# Mutating a nanobody against an RraB domain protein

The starting design is a nanobody whose CDR1 and CDR2 loops lie across the target's strands, while CDR3 reaches a helix. The target is a Regulator of ribonuclease activity B domain-containing protein from Pseudomonadota. All structures and binding effects here are computed, not measured.

Target: MAVLDVLIATAVSDTDLLRKLDAQGDRFSVPRDVEFLLKSPSADKATVVADFINDHQYGVAIAQGSEDSPSVLVVVNMAIEQHAIQSVSGFMACVCELFGLDYDGWGCVVQAART

Starting nanobody: QVQLQESGGGLVQPGSSLRLSCAASGFNFGYYYMHWVRQAPGKGPEWVSIISLIGGTTNYATSVKGRFSISRDNPSKTLYLQMNSLRPEDSAVYYCARPEDPLFPGYEDLSSLDYRGQGTQVTVSS

Structure prediction before any mutation:
Amino acid sequence: MAVLDVLIATAVSDTDLLRKLDAQGDRFSVPRDVEFLLKSPSADKATVVADFINDHQYGVAIAQGSEDSPSVLVVVNMAIEQHAIQSVSGFMACVCELFGLDYDGWGCVVQAART
Amino acid sequence: QVQLQESGGGLVQPGSSLRLSCAASGFNFGYYYMHWVRQAPGKGPEWVSIISLIGGTTNYATSVKGRFSISRDNPSKTLYLQMNSLRPEDSAVYYCARPEDPLFPGYEDLSSLDYRGQGTQVTVSS
């Protein structure tokens, strides 16, 4: 898959998730833990990428998974206004393309209006 | 094949505690946000709780907040629900559930939850 196709698909998926969160009453300006899932072909690559992310403070990265399904889980505490989340998600997609990982997107728990 | 097997239910008195377990197999458990839902006799299903991939973030239905605690152990592919201060209105069959979209956050609409196990019965009677 060409890099442009991956980045376009990522941006579309991010927008779709934001719409779903908005429909559930999420307040995008509230910081929350956002989890980014980077699937790796090997435990060695997962470790290299996790170390890179941690060393440069792009997030808290945990290399995890079994030998047949290694991954990097990156946690970033952030608001999810569109510009912010798409920039970080796009960075994760680019890191995956550069290192040969497969970017699976992000998730978080809904942050509803304050009571 | 995707399988979810709940256990740990029982008949207890009000104010008691129970810990439910859910054994997952046939999918990459650590890639999925996981949920608990419950269904009382003659009623529709009610969402109970959600947990993030590493368990750092959780949320609960207002009816159980402060009494229930969701947790997970990804190496053993097991999801838990600690239920404290149980009330008669907590009586239901409890199911763990996997969302259709692995990373999608909590829900008003339960139709997007892809799989449920057979459930475990919790009965709280005075």

Numbering runs sequentially along each chain, without an antibody scheme. Every mutation is made in the best nanobody so far, the incumbent.

## 1. What do I54V and F104Y do together?

Ile54 touches target Ile62 and Leu73, and Phe104 meets target Leu17, Lys20 and Gln24. Predicted affinity increases, and both mutations are kept. Val54 contacts target Leu73 and Val75, retaining a backbone hydrogen bond to Glu35, while Tyr104 rests against target Leu17 and Lys20. Neither mutation can be credited alone.

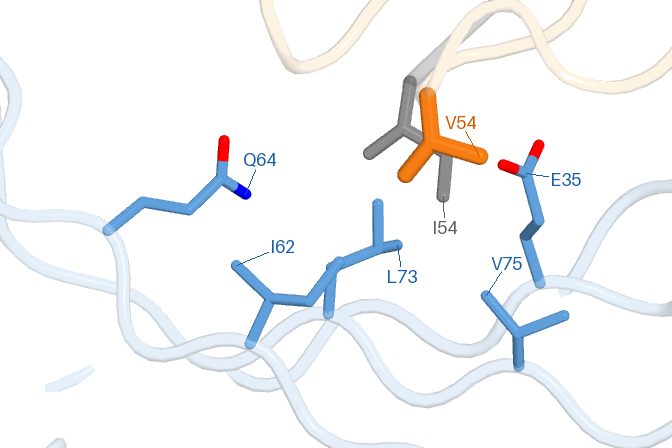
I54V, with the old side chain gray, the new one orange, and target Glu35, Ile62, Gln64, Leu73 and Val75 blue. Here and below, any dashes link polar atoms that lie close in one sampled model; some don't hold up in repeat predictions, and the text doesn't count them.

## 2. How do Y33M and I50W fare?

Tyr33 hydrogen-bonds to target Glu35 and the backbone of Gly107 and Cys108; Ile50 grazes target Val109. The design underperforms badly in silico and has no reliable placement. Lost hydrogen bonds, tryptophan's bulk or both may be responsible.

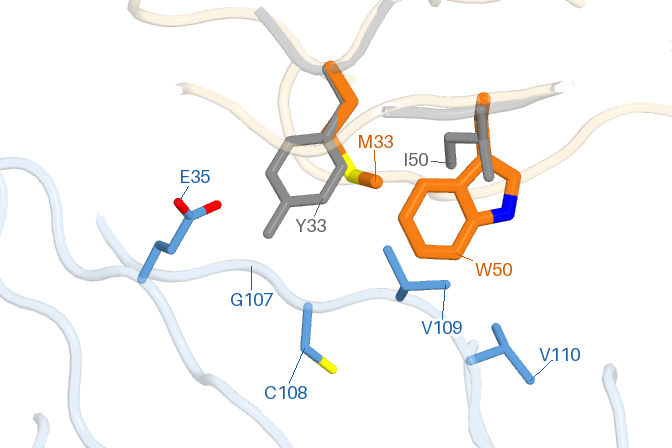
Y33M and I50W overlaid on the earlier pose, with target Glu35, Gly107, Cys108, Val109 and Val110.

## 3. What follows from D101E?

Asp101 in CDR3 scarcely reaches target Lys20. This design outperforms the incumbent in silico and replaces it. Glu101 forms a salt bridge with that lysine, probably because its extra methylene brings the charge within range.

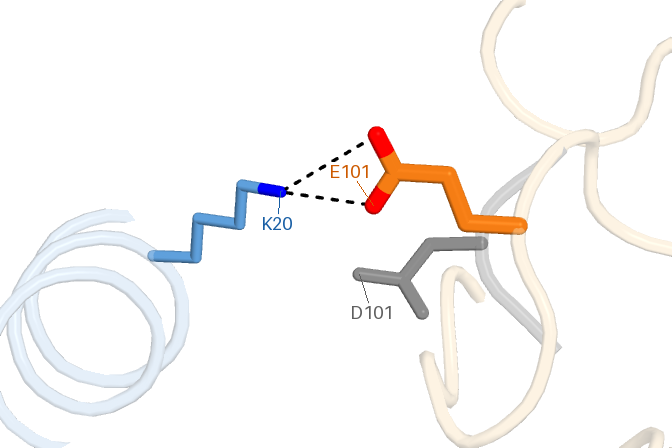
D101E beside target Lys20.

## 4. What does V54K change?

In the incumbent, Val54 sits against target Ile62, Leu73 and Val75. Predicted affinity decreases, so valine stays. Lysine keeps the backbone hydrogen bond but loses target Leu73, and its charge probably suits this hydrophobic patch poorly.

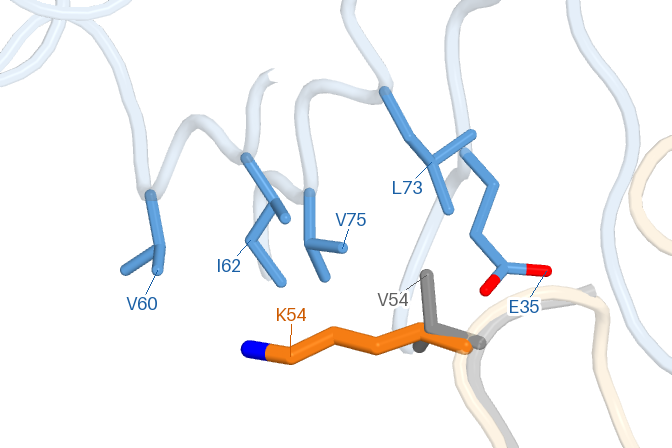
V54K with target Glu35, Val60, Ile62, Leu73 and Val75.

## 5. What happens with S52H and L103Y?

Ser52 brushes target Glu35 and Val109, while Leu103 covers target Leu37 and Asp104 through Trp106. Predicted affinity decreases sharply, and the pair is dropped. No dependable binding arrangement emerges; either larger side chain might crowd the interface.

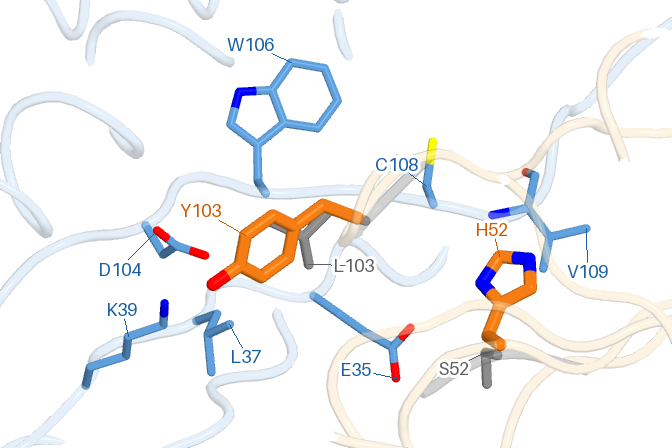
S52H and L103Y overlaid on the earlier pose, near target Glu35, Leu37, Asp104, Trp106 and Val109.

## 6. How does L103H compare?

Histidine replaces the leucine lying against target Leu37 and Trp106. In silico, the design underperforms the incumbent. His103 hydrogen-bonds to the side chain and backbone of target Asp104 but loses Leu37 and Gly105. The new bonds apparently cannot repay the lost nonpolar contact.

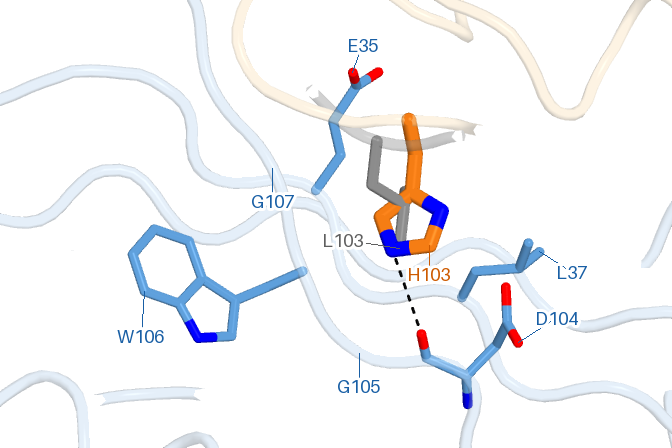
L103H with target Leu37, Asp104, Gly105 and Trp106.

## 7. What comes of pairing Y31D with I50W?

Tyr31 lies against target Leu37 and Lys39, and Ile50 against target Val109. A large decrease in predicted affinity follows, with no trustworthy pose. Both designs containing Trp50 behave this way, which casts suspicion on it, but both also remove an interface tyrosine.

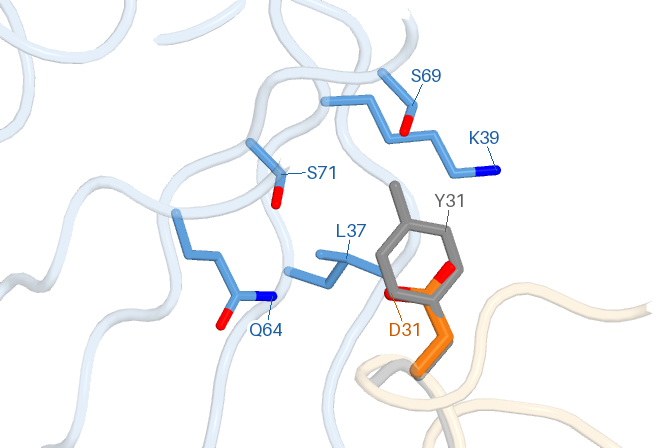
Y31D overlaid on the earlier pose, near target Leu37, Lys39 and Ser71.

## 8. What is the effect of Y33F?

This removes only the hydroxyl through which Tyr33 bonds to target Glu35, Gly107 and Cys108. The design underperforms in silico. The ring still covers target Gly107 through Val109, and binder Ser52 gains a hydrogen bond to target Glu35, but that seems insufficient to replace the hydroxyl's bonds.

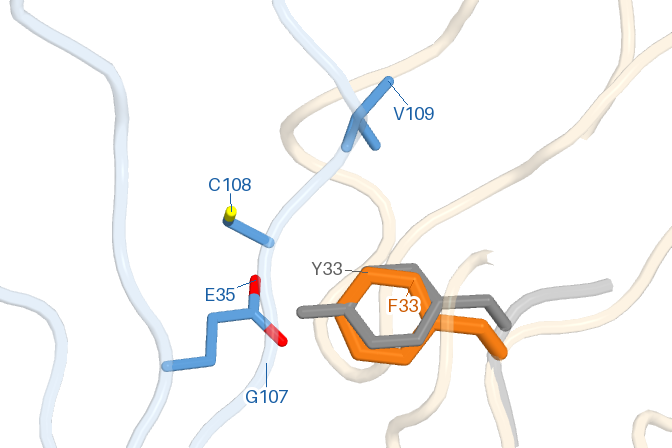
Y33F with target Glu35, Gly107, Cys108 and Val109.

## 9. How does L103T fare?

Leu103, spanning target Leu37 and Asp104 through Trp106, becomes smaller and more polar. Predicted affinity decreases. Thr103 hydrogen-bonds to the backbone of target Trp106 and touches Gly107, but no longer reaches Leu37. As with histidine, leucine's hydrophobic coverage appears worth more than added hydrogen bonding.

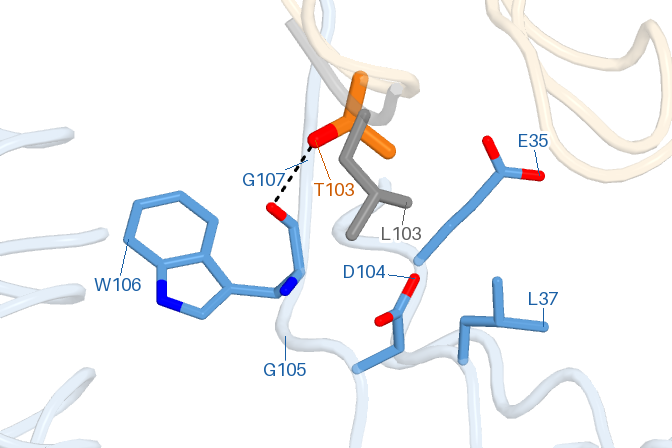
L103T with target Leu37, Asp104, Trp106 and Gly107.

## 10. What does Y33A do?

Alanine removes both the hydroxyl bonded to target Glu35 and the ring over Gly107 through Val109. The design underperforms by a wide margin in silico. Ala33 holds no lasting contact, and binder Tyr104 leaves target Lys20, though binder Asn28 gains a hydrogen bond to target Ser69. The milder loss with phenylalanine suggests that the ring itself matters.

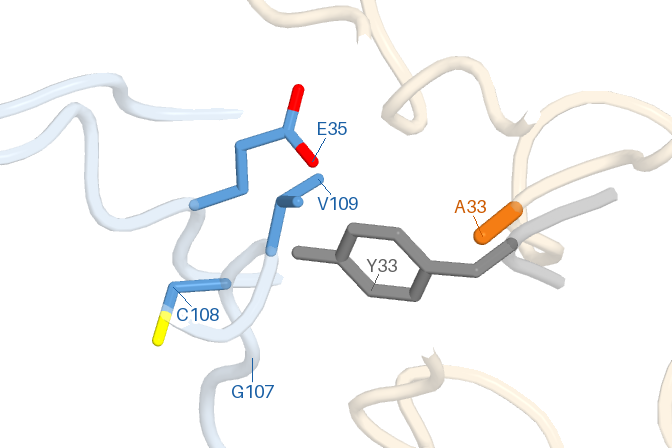
Y33A with target Glu35, Gly107, Cys108 and Val109.

## 11. What follows from Y107S?

The binder's Tyr107, in CDR3, leans on target Val110. Predicted affinity increases, making this design the incumbent. Ser107 only skims target Gln24, so the contacts do not explain the gain.

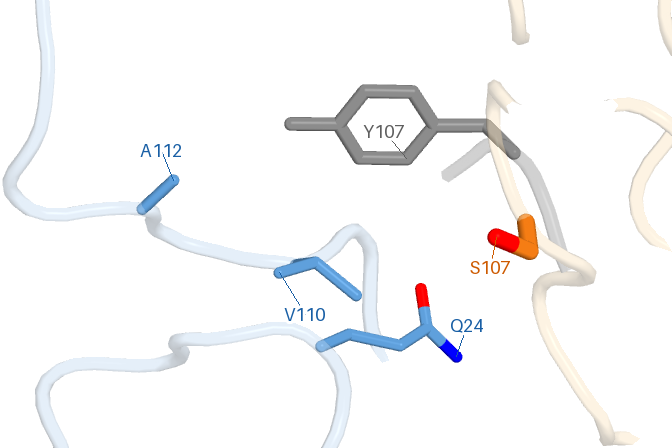
Y107S with target Gln24, Val110 and Ala112.

## 12. How does L53F compare?

Leu53 touches target Glu35 and Leu73, with a backbone hydrogen bond to the glutamate. Predicted affinity decreases steeply. Phe53 keeps these contacts, but binder Val54 loses target Val75 and binder Leu103 loses target Trp106. The larger ring may shift the nanobody's seating.

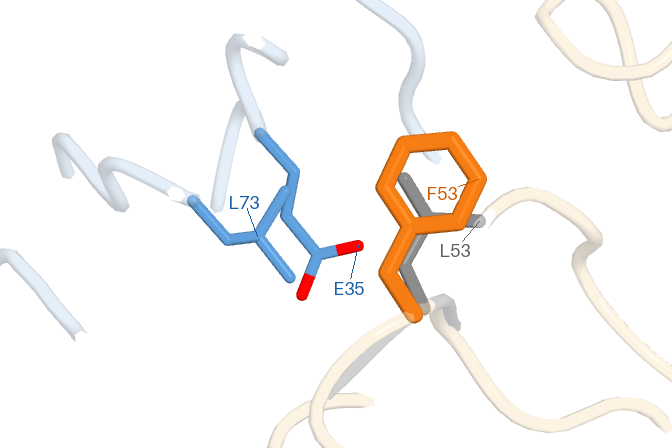
L53F with target Glu35 and Leu73.

## 13. What happens with Y31Q?

Tyr31 in CDR1 contacts target Leu37, Lys39 and Ser71. In silico, the design greatly underperforms. Gln31 retains only target Leu37, and binder Tyr33 and Val54 lose contacts too, suggesting that the broad ring steadies neighboring parts of the interface.

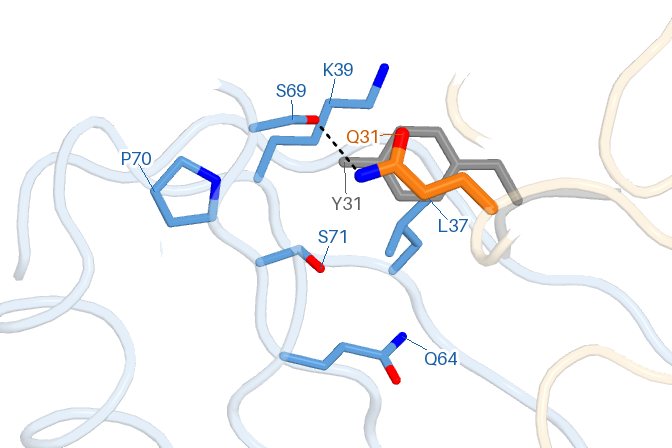
Y31Q with target Leu37, Lys39 and Ser71.

## 14. What does P105V change?

Pro105 nestles against target Leu21 and Val110. The result is a large decrease in predicted affinity. Val105 meets target Cys108 and Val109 instead, and binder Val54 loses target Ile62. Proline's constrained backbone probably helps shape CDR3.

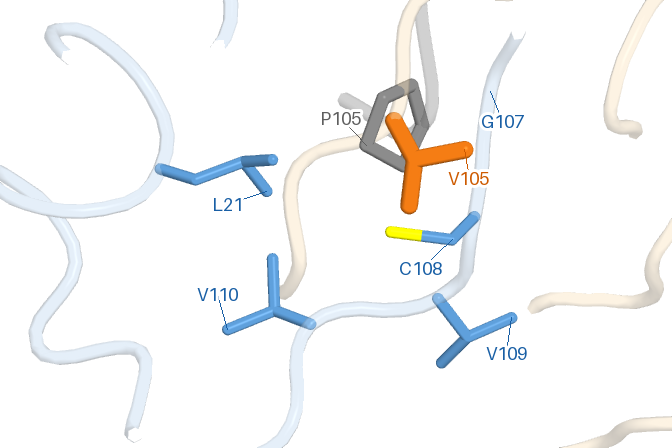
P105V with target Leu21, Cys108, Val109 and Val110.

## 15. What do T57R and E108D do together?

Thr57 touches target Val109, and Glu108 forms a salt bridge with target Arg114. The pair underperforms in silico. Arg57 makes a salt bridge with target Asp33, while the shorter Asp108 has no persistent contact. The lost interactions may outweigh the new one, though the two effects cannot be separated.

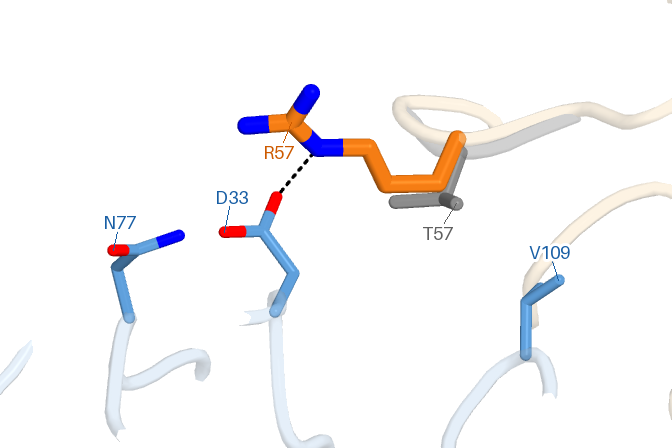
T57R with target Asp33, Asn77 and Val109.

## 16. What is the effect of I50N?

Ile50 in CDR2 rests against target Val109. Predicted affinity decreases, and isoleucine stays. Asn50 makes only glancing contact, and its polar amide is probably a poor partner for valine.

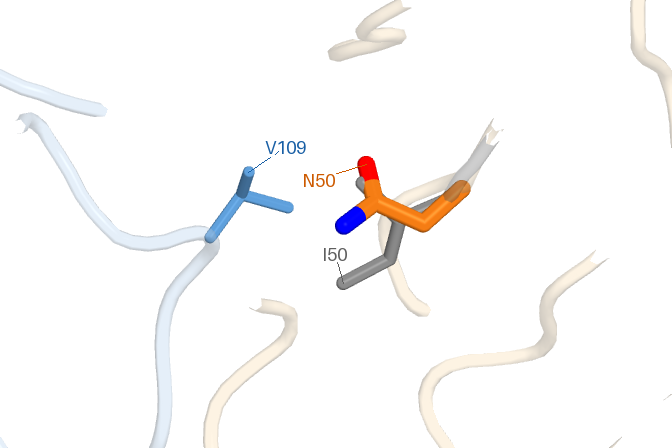
I50N beside target Val109.

## The overall best design

Design 11 carries I54V, D101E, F104Y and Y107S. It far outperforms the starting nanobody in silico, and its interface is modelled with confidence.

Final nanobody: QVQLQESGGGLVQPGSSLRLSCAASGFNFGYYYMHWVRQAPGKGPEWVSIISLVGGTTNYATSVKGRFSISRDNPSKTLYLQMNSLRPEDSAVYYCARPEEPLYPGSEDLSSLDYRGQGTQVTVSS

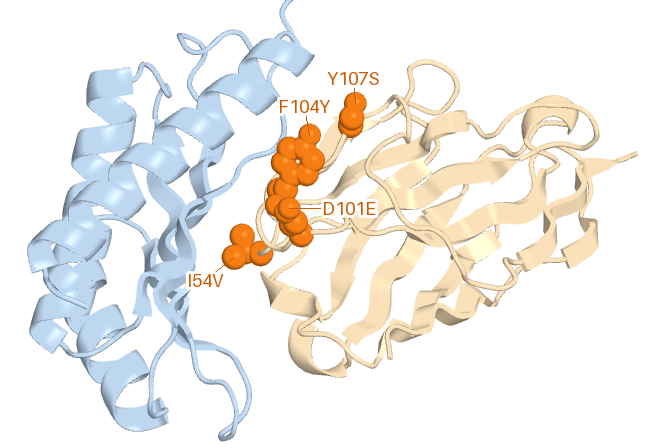
The final complex, with the target pale blue, the nanobody pale orange and side chains that differ from the start as orange spheres.

## What this target wants from a binder

In CDR1, the predictions favor two tyrosines: Tyr31 for broad contact around target Leu37, and Tyr33 for both its ring and its hydrogen bonds. In CDR2, they favor modest aliphatic side chains, with Ile50 against target Val109, and Leu53 and Val54 over the patch around target Leu73, their backbones bonding to target Glu35.

In CDR3, they favor hydrophobic Leu103, rigid Pro105 and a glutamate at 101, long enough to reach target Lys20. Serine is preferred to tyrosine at 107, for unclear reasons. In the final model, Tyr104 hydrogen-bonds to target Gln24 and Glu108 pairs with target Arg114, though neither position is tested alone.

The predictions argue against extra bulk at binder position 53, positive charge at 54, and polar replacements at 50 or 103. On this surface, a new hydrogen bond or salt bridge does not ensure higher predicted affinity when existing contacts are given up for it.